Student: The target is an Mrr-like domain-containing protein from Promicromonospora.

Target sequence: MTALEDLLDDYMFRSESDSDRDEKFEDLMKAFLRADEECTPAFDEVWSWDEWPAHQGAGDGIDLVARERDTGRLVAVRCRFHDPGAPLSGEELASFLAASGKAPFSARIVMATTDSWDKELEESTRESEIPVERIGLSTMLHSTVDWTRLVPQPAAAG

Starting minibinder sequence: SRPPFSPALAEHMLKMIREVSSLRFFERGLEILGELIDEYIDEVSPELIRQSIELVREKREVWKGNPGAVRSLDAHERRFREALRR

The predicted pose of the binder on its target:
């Protein structure tokens, strides 16, 4: 069992709600994007939606915004804690794809704990002008990041 | 000192264990649930423990063709029944 698998088990079983679990996963993905130099461009900033200085309104399915170090281009990110045995559906991502498929974003990333997309999602993203990249479970498992160092330590561990 | 017992965490944990699609995650969830119950035995409701037993018995039928799985689930049921008697 890898460190990542242990973390995902804890998020699955030791969270108080779906919201709590999803928030922990989003925080881990934020740390991953800051640390990874293999699966993604190097980013000089990764914000949650509410941290992003240019944010307006609700994010409508955009969880994170990342800025590429070398180009300054903005990347919209969706984080889905998902059953690894099931595909992501087009319905689940519809708001994200609508919100992220326009300026100011030049690229999009869907990060999820499943490697599978349903046919509708495959078709809706295949010819998009703003590309959609996938980071699924197998990509994260093969990463060389030290997952144990990416988890923030609680300030008041009891 | 340990964190205080969270009924919301316990309820969500049981929900997730019921919903997982694989034996690996089911067994892992039961292990974590058993640890929670043992750690907070004075605070967990007997109804949560009874629901845990019922879930193990229900899912035992799903994996009855795997003798290792059956032994593991039977061990978890015994752990929960012992906790209920405390």
């Amino acid at each position: 069992m890898t460190a990542l698998e242990d973390l995902l088990d804890d998020y699955m079983f030791r969270s108080e709600s779906d919201s709590d679990r999803d928030e922990k996963f989003e925080d881990l993905m934020k740390a991953f994007l800051r640390a990874d130099e293999e699966c993604t461009p190097a980013f000089d900033e990764v914000w949650s939606w509410d941290e992003w200085p240019a944010h307006q309104g609700a994010g409508d399915g955009i969880d994170l915004v990342a800025r590429e170090r070398d180009t300054g281009r903005l990347v919209a990110v969706r984080c889905r804690f998902h059953d690894p045995g099931a595909p992501l559906s087009g319905e689940e991502l519809a708001s994200f794809l609508a919100a992220s498929g326009k300026a100011p974003f030049s690229a999009r990333i869907v990060m999820a704990t499943t490697d599978s997309w349903d046919k509708e999602l495959e078709e809706s993203t295949r010819e998009s002008e703003i590309p959609v990249e996938r980071i699924g479970l197998s990509t994260m498992l093969h990463s060389t990041v030290d997952w144990t160092r990416l988890v923030p330590q609680p300030a008041a561990a009891g | 000192s340990r964190p205080p017992f969270s009924p919301a965490l316990a309820e969500h944990m049981l929900k997730m264990i019921r919903e997982v699609s694989s034996l690996r995650f089911f067994e892992r969830g039961l292990e974590i649930l058993g640890e929670l119950i043992d750690e907070y035995i004075d605070e967990v409701s007997p109804e949560l423990i009874r629901q845990s037993i019922e879930l193990v018995r229900e899912k035992r039928e799903v994996w009855k063709g795997n003798p290792g799985a059956v032994r593991s689930l039977d061990a978890h049921e015994r752990r929960f029944r012992e906790a209920l008697r405390r």

Tutor: All structures and binding effects here are computed predictions, not laboratory measurements.

Student: What does R2V/I17R/I32T do to the starting binder?

Tutor: It is expected to hurt badly, and the mutant cannot be placed reliably on the target. Binder Ile17 in helix 1 and Ile32 in helix 2 originally rest against target Phe13, with Ile32 also reaching target Arg14. Binder Arg2, in a loop, has no lasting contact. Putting charged and polar groups around an aromatic ring plausibly spoils the packing, though the edits cannot be judged separately.

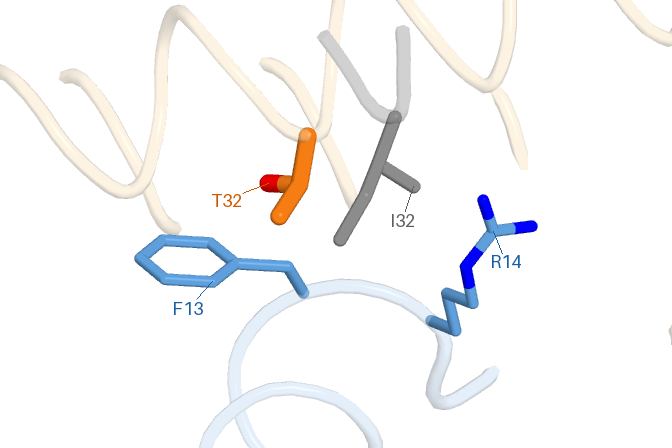
Binder edit I32T beside target Phe13 and Arg14, with the old side chain gray, the new one orange and target residues blue. Throughout, dashed lines are the polar contacts of just the one model drawn; some don't hold up in repeat predictions, and the text doesn't count them.

Student: What about M13I, in helix 1?

Tutor: Predicted affinity is lower. Binder Met13 lies against target Phe13, whereas isoleucine loses that contact and the binder shifts. Its Ser21 and Ser22 gain contacts along the target loop from Asp83 to Gly85, but its Ser6, Leu9 and His12 lose contacts with target Glu16, Arg14 and Ser15, respectively. A shorter, branched side chain may lack the necessary reach.

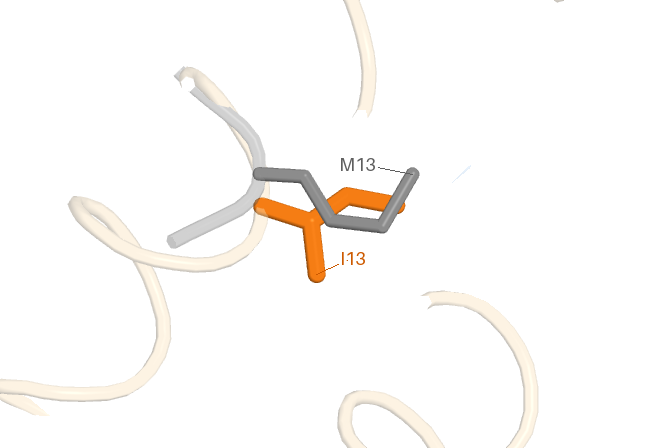
Binder edit M13I, with the old binder laid onto the new pose and no target residue near enough to draw.

Student: How does R24W fare?

Tutor: It brings a large predicted loss, leaving no dependable binding arrangement. Binder Arg24, in helix 2, only grazes target Met1 and Glu5, so its contacts hardly explain the size of the effect. Losing a positive charge near an acidic surface could matter, as could the bulk of tryptophan.

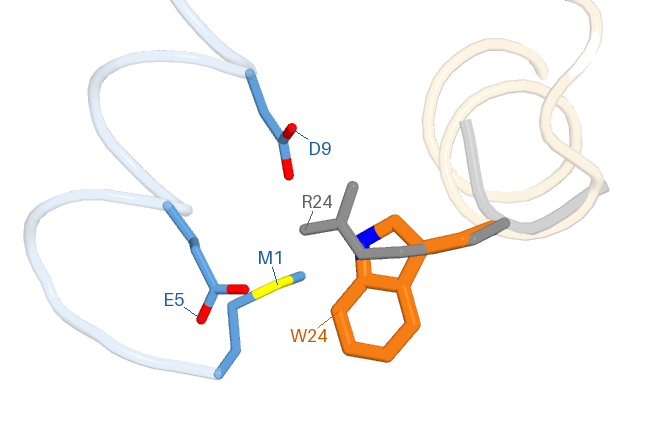
Binder edit R24W laid onto the earlier pose, near target Met1, Glu5 and Asp9.

Student: And H12L/M13L/I32K?

Tutor: Predicted affinity is far lower, and the binder's position becomes uncertain. Its His12, in helix 1, hydrogen-bonds to the backbone of target Ser15 and Asp18 and to the Asp18 side chain. A leucine side chain can make none of those bonds. The other edits alter the packing around target Phe13 and put a lysine near the positive target Arg14, so each could contribute.

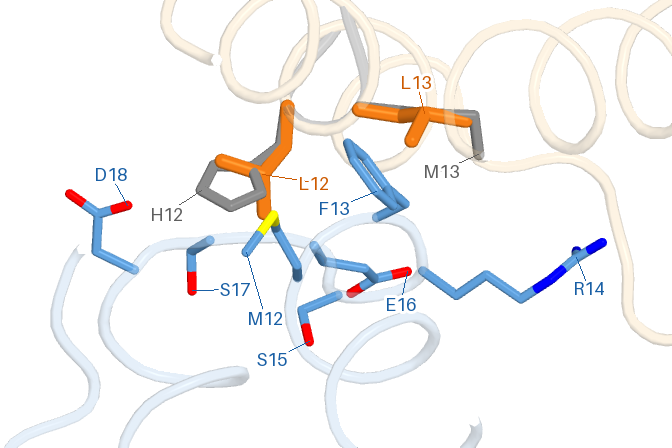
Binder edits H12L/M13L laid onto the earlier pose, along target Met12 through Asp18.

Student: What happens with M13Q?

Tutor: This is expected to hurt. Binder Gln13 still touches target Phe13, as methionine does. The two have similar reach, so the likely difference is chemical: a polar amide is a poorer partner for the ring than methionine's nonpolar, sulfur-containing chain.

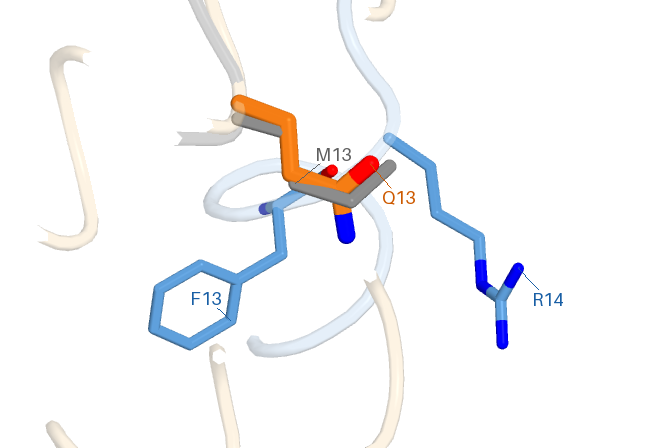
Binder edit M13Q beside target Phe13 and Arg14.

Student: What does L48A do, over in helix 3?

Tutor: The predicted loss is large, with no trustworthy model of the complex. Binder Leu48 has no persistent target contact, so the interface does not explain this. Shrinking it might weaken the binder's own fold.

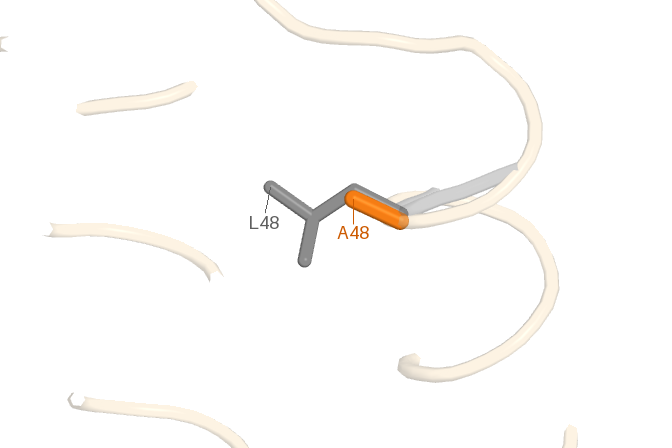
Binder edit L48A laid onto the earlier pose, with no target residue near enough to draw.

Student: How about A8E/F25Q/G29A?

Tutor: That combination is expected to hurt greatly, and no clear docking emerges. Binder Phe25, in helix 2, sits against target Met12 and Pro84, nonpolar partners that glutamine may suit less well. Binder Ala8 skims target Glu16, where a new glutamate could be repelled, and binder Gly29 skims target Phe13, where even a methyl group could crowd the ring. Which edit matters most is unresolved.

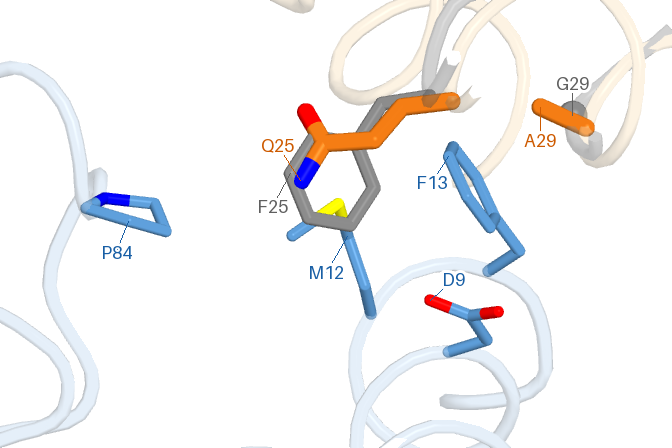
Binder edits F25Q/G29A laid onto the earlier pose, near target Asp9, Met12, Phe13 and Pro84.

Student: And S6T/H12L/M13L?

Tutor: Predicted affinity is much lower, again without a reliable placement. Binder Ser6, in a loop, normally hydrogen-bonds to target Glu16, and threonine at least retains a hydroxyl. H12L/M13L now appears in two poorly faring mutants, which casts suspicion on that pair without separating histidine's hydrogen bonds from methionine's packing.

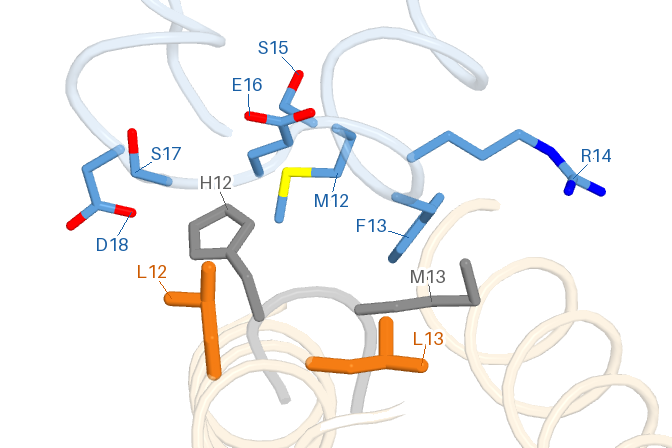
Binder edits H12L/M13L beside target Met12 through Asp18.

Student: What comes of R81E, in helix 4?

Tutor: It gives a predicted gain, and this mutant replaces the starting design as the current lead. Neither arginine nor glutamate here keeps any contact with the target, so the contacts offer no explanation. The charge reversal may act within the binder itself.

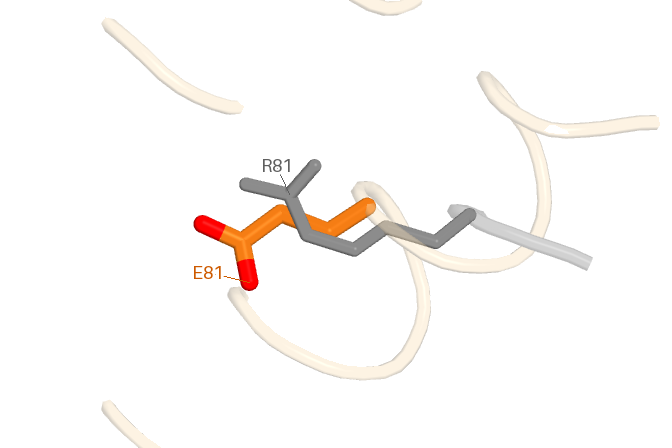
Binder edit R81E, with no target residue near enough to draw.

Student: With R81E carried forward, what does L9N/V20L/G29E do?

Tutor: It is expected to hurt severely, leaving the bound arrangement unresolved. In the current lead, binder Leu9 leans on target Arg14, while the binder's loop residue Val20 meets target Phe13 and its Gly29 lies just beside that ring. Asparagine offers less nonpolar surface, leucine adds bulk, and glutamate puts a charge where there may be little room. Any of these could be responsible.

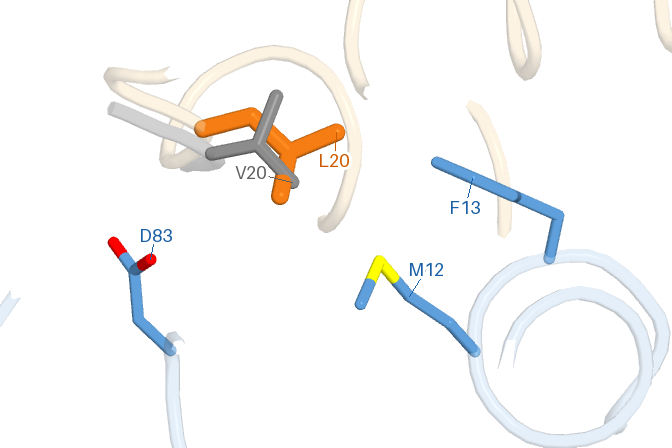
Binder edit V20L laid onto the earlier pose, near target Met12, Phe13 and Asp83.

Student: What about L9R/I32F/N66D?

Tutor: Predicted affinity is higher, and all three edits join the current lead. Binder Arg9, in helix 1, keeps leucine's packing against target Arg14, adds a hydrogen bond to that residue's backbone and forms a salt bridge with target Glu16. Binder Phe32 retains isoleucine's contacts with target Phe13 and Arg14 and extends to target Asp9. Binder position 66, in a loop, has no stable contact either way. Elsewhere, binder Arg28 gains a salt bridge to target Asp6 and packing against Asp9, while binder Ser21 loses a backbone hydrogen bond to target Asp83. The new arginine's bonds are an appealing explanation, but no edit is isolated.

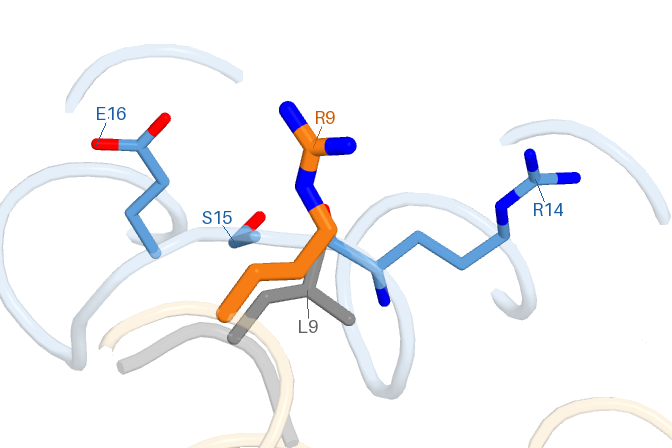
Binder edit L9R beside target Arg14, Ser15 and Glu16.

Student: How does M13Y/R28F/F32Y compare with that?

Tutor: It shows a large predicted loss and no convincing fit to the target. Binder Arg28, in helix 2, forms salt bridges with target Asp6 and Asp9, which phenylalanine cannot do. The tyrosines also bring extra bulk and hydroxyl groups around target Phe13. Lost charge pairing and crowding are both plausible.

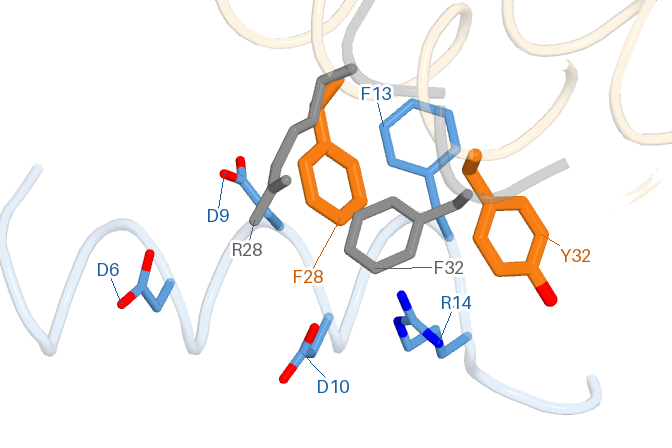
Binder edits R28F/F32Y near target Asp6, Asp9, Asp10, Phe13 and Arg14.

Student: And F25H?

Tutor: This is expected to help, so it enters the current lead. Binder His25 keeps phenylalanine's contacts with target Met12 and Pro84 but gives up the one with target Phe13, and binder His12 loses its packing against target Ser15. Those losses do not explain an improvement. Perhaps a smaller, more polar ring suits this spot while still supplying a flat face.

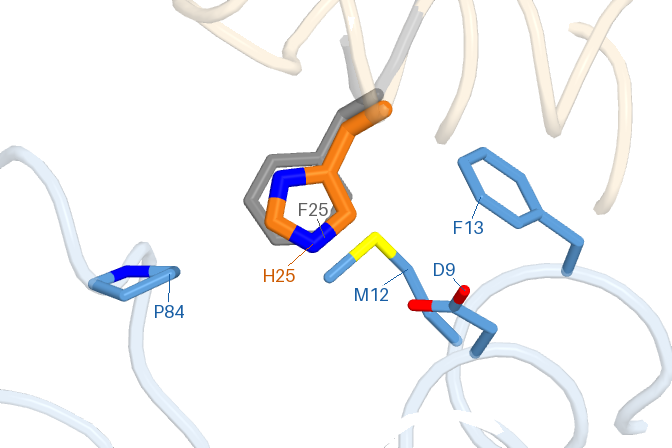
Binder edit F25H near target Asp9, Met12, Phe13 and Pro84.

Student: What is the effect of M16L, in helix 1?

Tutor: Predicted affinity is far lower. Binder Met16 spans target Met12 and Phe13, while leucine reaches only Phe13. The binder also loses the Ser6 hydrogen bond to target Glu16, the Arg9 packing against target Arg14 and the His12 hydrogen bond to the backbone of target Ser15. Both side chains are hydrophobic, so methionine's length and flexibility probably help seat the whole helix.

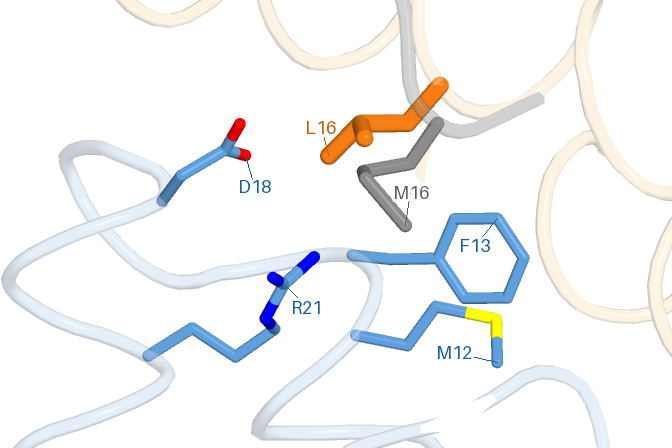
Binder edit M16L near target Met12, Phe13, Asp18 and Arg21.

Student: R9L/H25F/F32I restores three starting residues. What follows?

Tutor: A large predicted loss. Binder Leu9 lacks arginine's contact with target Glu16, binder Ile32 no longer reaches target Asp9, and binder Phe25 has the same partners as histidine. The binder's Arg24 also loses a salt bridge to target Asp9, and its Arg28 comes away from target Phe13. Regained contacts, from binder His12 to target Ser15 and binder Glu35 to target Arg14, apparently do not compensate. This supports the three replaced residues as a group.

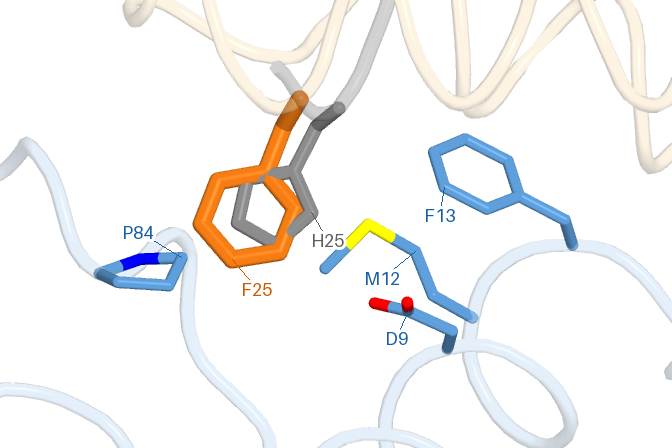
Binder edit H25F near target Asp9, Met12, Phe13 and Pro84.

Student: What does F32R do?

Tutor: It is expected to hurt. Binder Arg32 still touches target Phe13 and gains a salt bridge to target Asp10, but its charge sits close to target Arg14. Binder Val20 loses target Phe13, binder Arg24 switches from target Asp9 to Glu5, and binder Arg9 gains a hydrogen bond to the backbone of target Arg14. Repulsion and poorer packing may outweigh the new bonds.

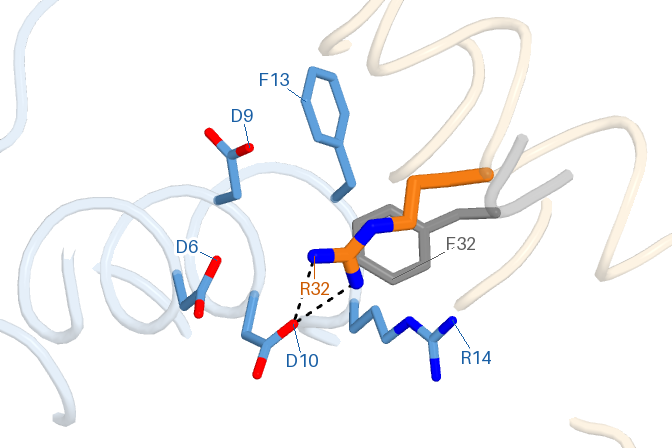
Binder edit F32R near target Asp6, Asp9, Asp10, Phe13 and Arg14.

Student: And F32W?

Tutor: Predicted affinity is about the same, so the current lead keeps Phe32. Tryptophan covers target Asp9, Phe13 and Arg14 as phenylalanine does and adds Asp10, while binder Glu35 gains a salt bridge to target Arg14. Touching more of the target brings no clear advantage here.

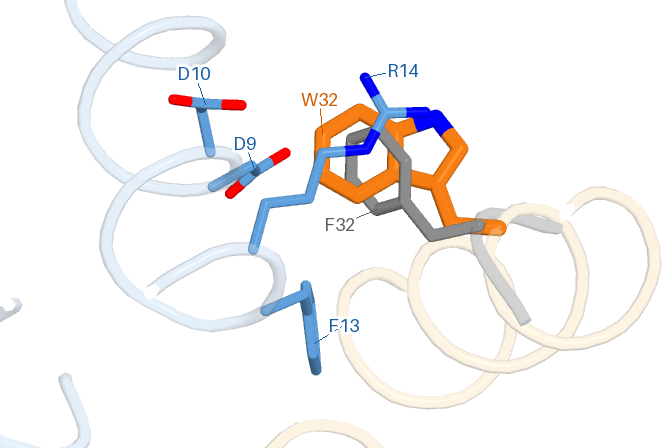
Binder edit F32W near target Asp9, Asp10, Phe13 and Arg14.

Student: What about F32L?

Tutor: The prediction is essentially unchanged, and binder Phe32 stays. Leucine retains only target Phe13, giving up Asp9 and Arg14. Taken with tryptophan and arginine, this suggests that an uncharged, hydrophobic contact with target Phe13 matters more than having a ring.

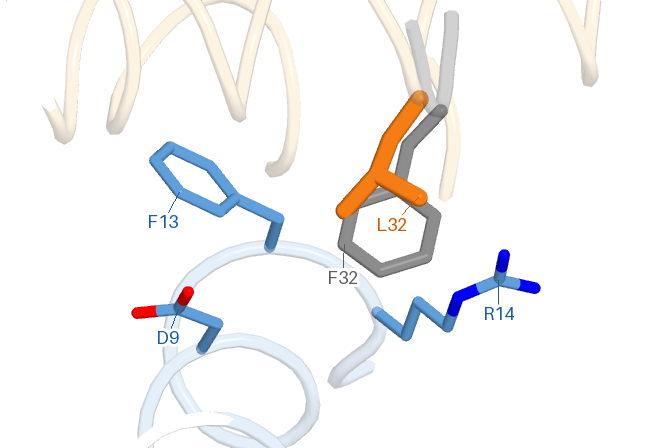
Binder edit F32L near target Asp9, Phe13 and Arg14.

Student: Which design comes out best overall?

Tutor: The one carrying L9R/F25H/I32F/N66D/R81E. It shows a large predicted gain over the start, and its interface is modelled with confidence.

Final sequence: SRPPFSPARAEHMLKMIREVSSLRHFERGLEFLGELIDEYIDEVSPELIRQSIELVREKREVWKGDPGAVRSLDAHERRFEEALRR

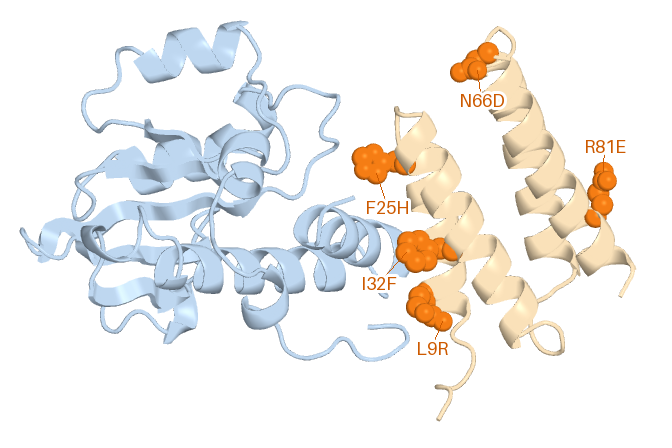
The whole final complex, with the target pale blue, the binder pale orange and side chains that differ from the start as orange spheres.

Student: So what does this target want from a binder?

Tutor: The predictions favor a nonpolar cradle for target Phe13, built from binder Met13, Met16, Ile17, Val20 and position 32. Both methionines fare better than their tested replacements, while position 32 accepts phenylalanine, tryptophan or leucine. At binder position 25, histidine is favored over phenylalanine against target Met12 and Pro84.

Around that core, they favor polar and positive partners for the target's acidic residues: binder Ser6 and Arg9 for target Glu16, binder His12 and Lys15 for target Asp18, binder Arg24 and Arg28 for target Asp9, and binder Ser21 for target Asp83. Most of those pairings rest on modelled contacts or combined edits, so they are less certain.

In the binder, the predictions argue against swapping either methionine for a branched residue, and against glutamine at 13, tryptophan at 24 and arginine at 32. They also favor keeping Leu48, even though it has no lasting contact with the target.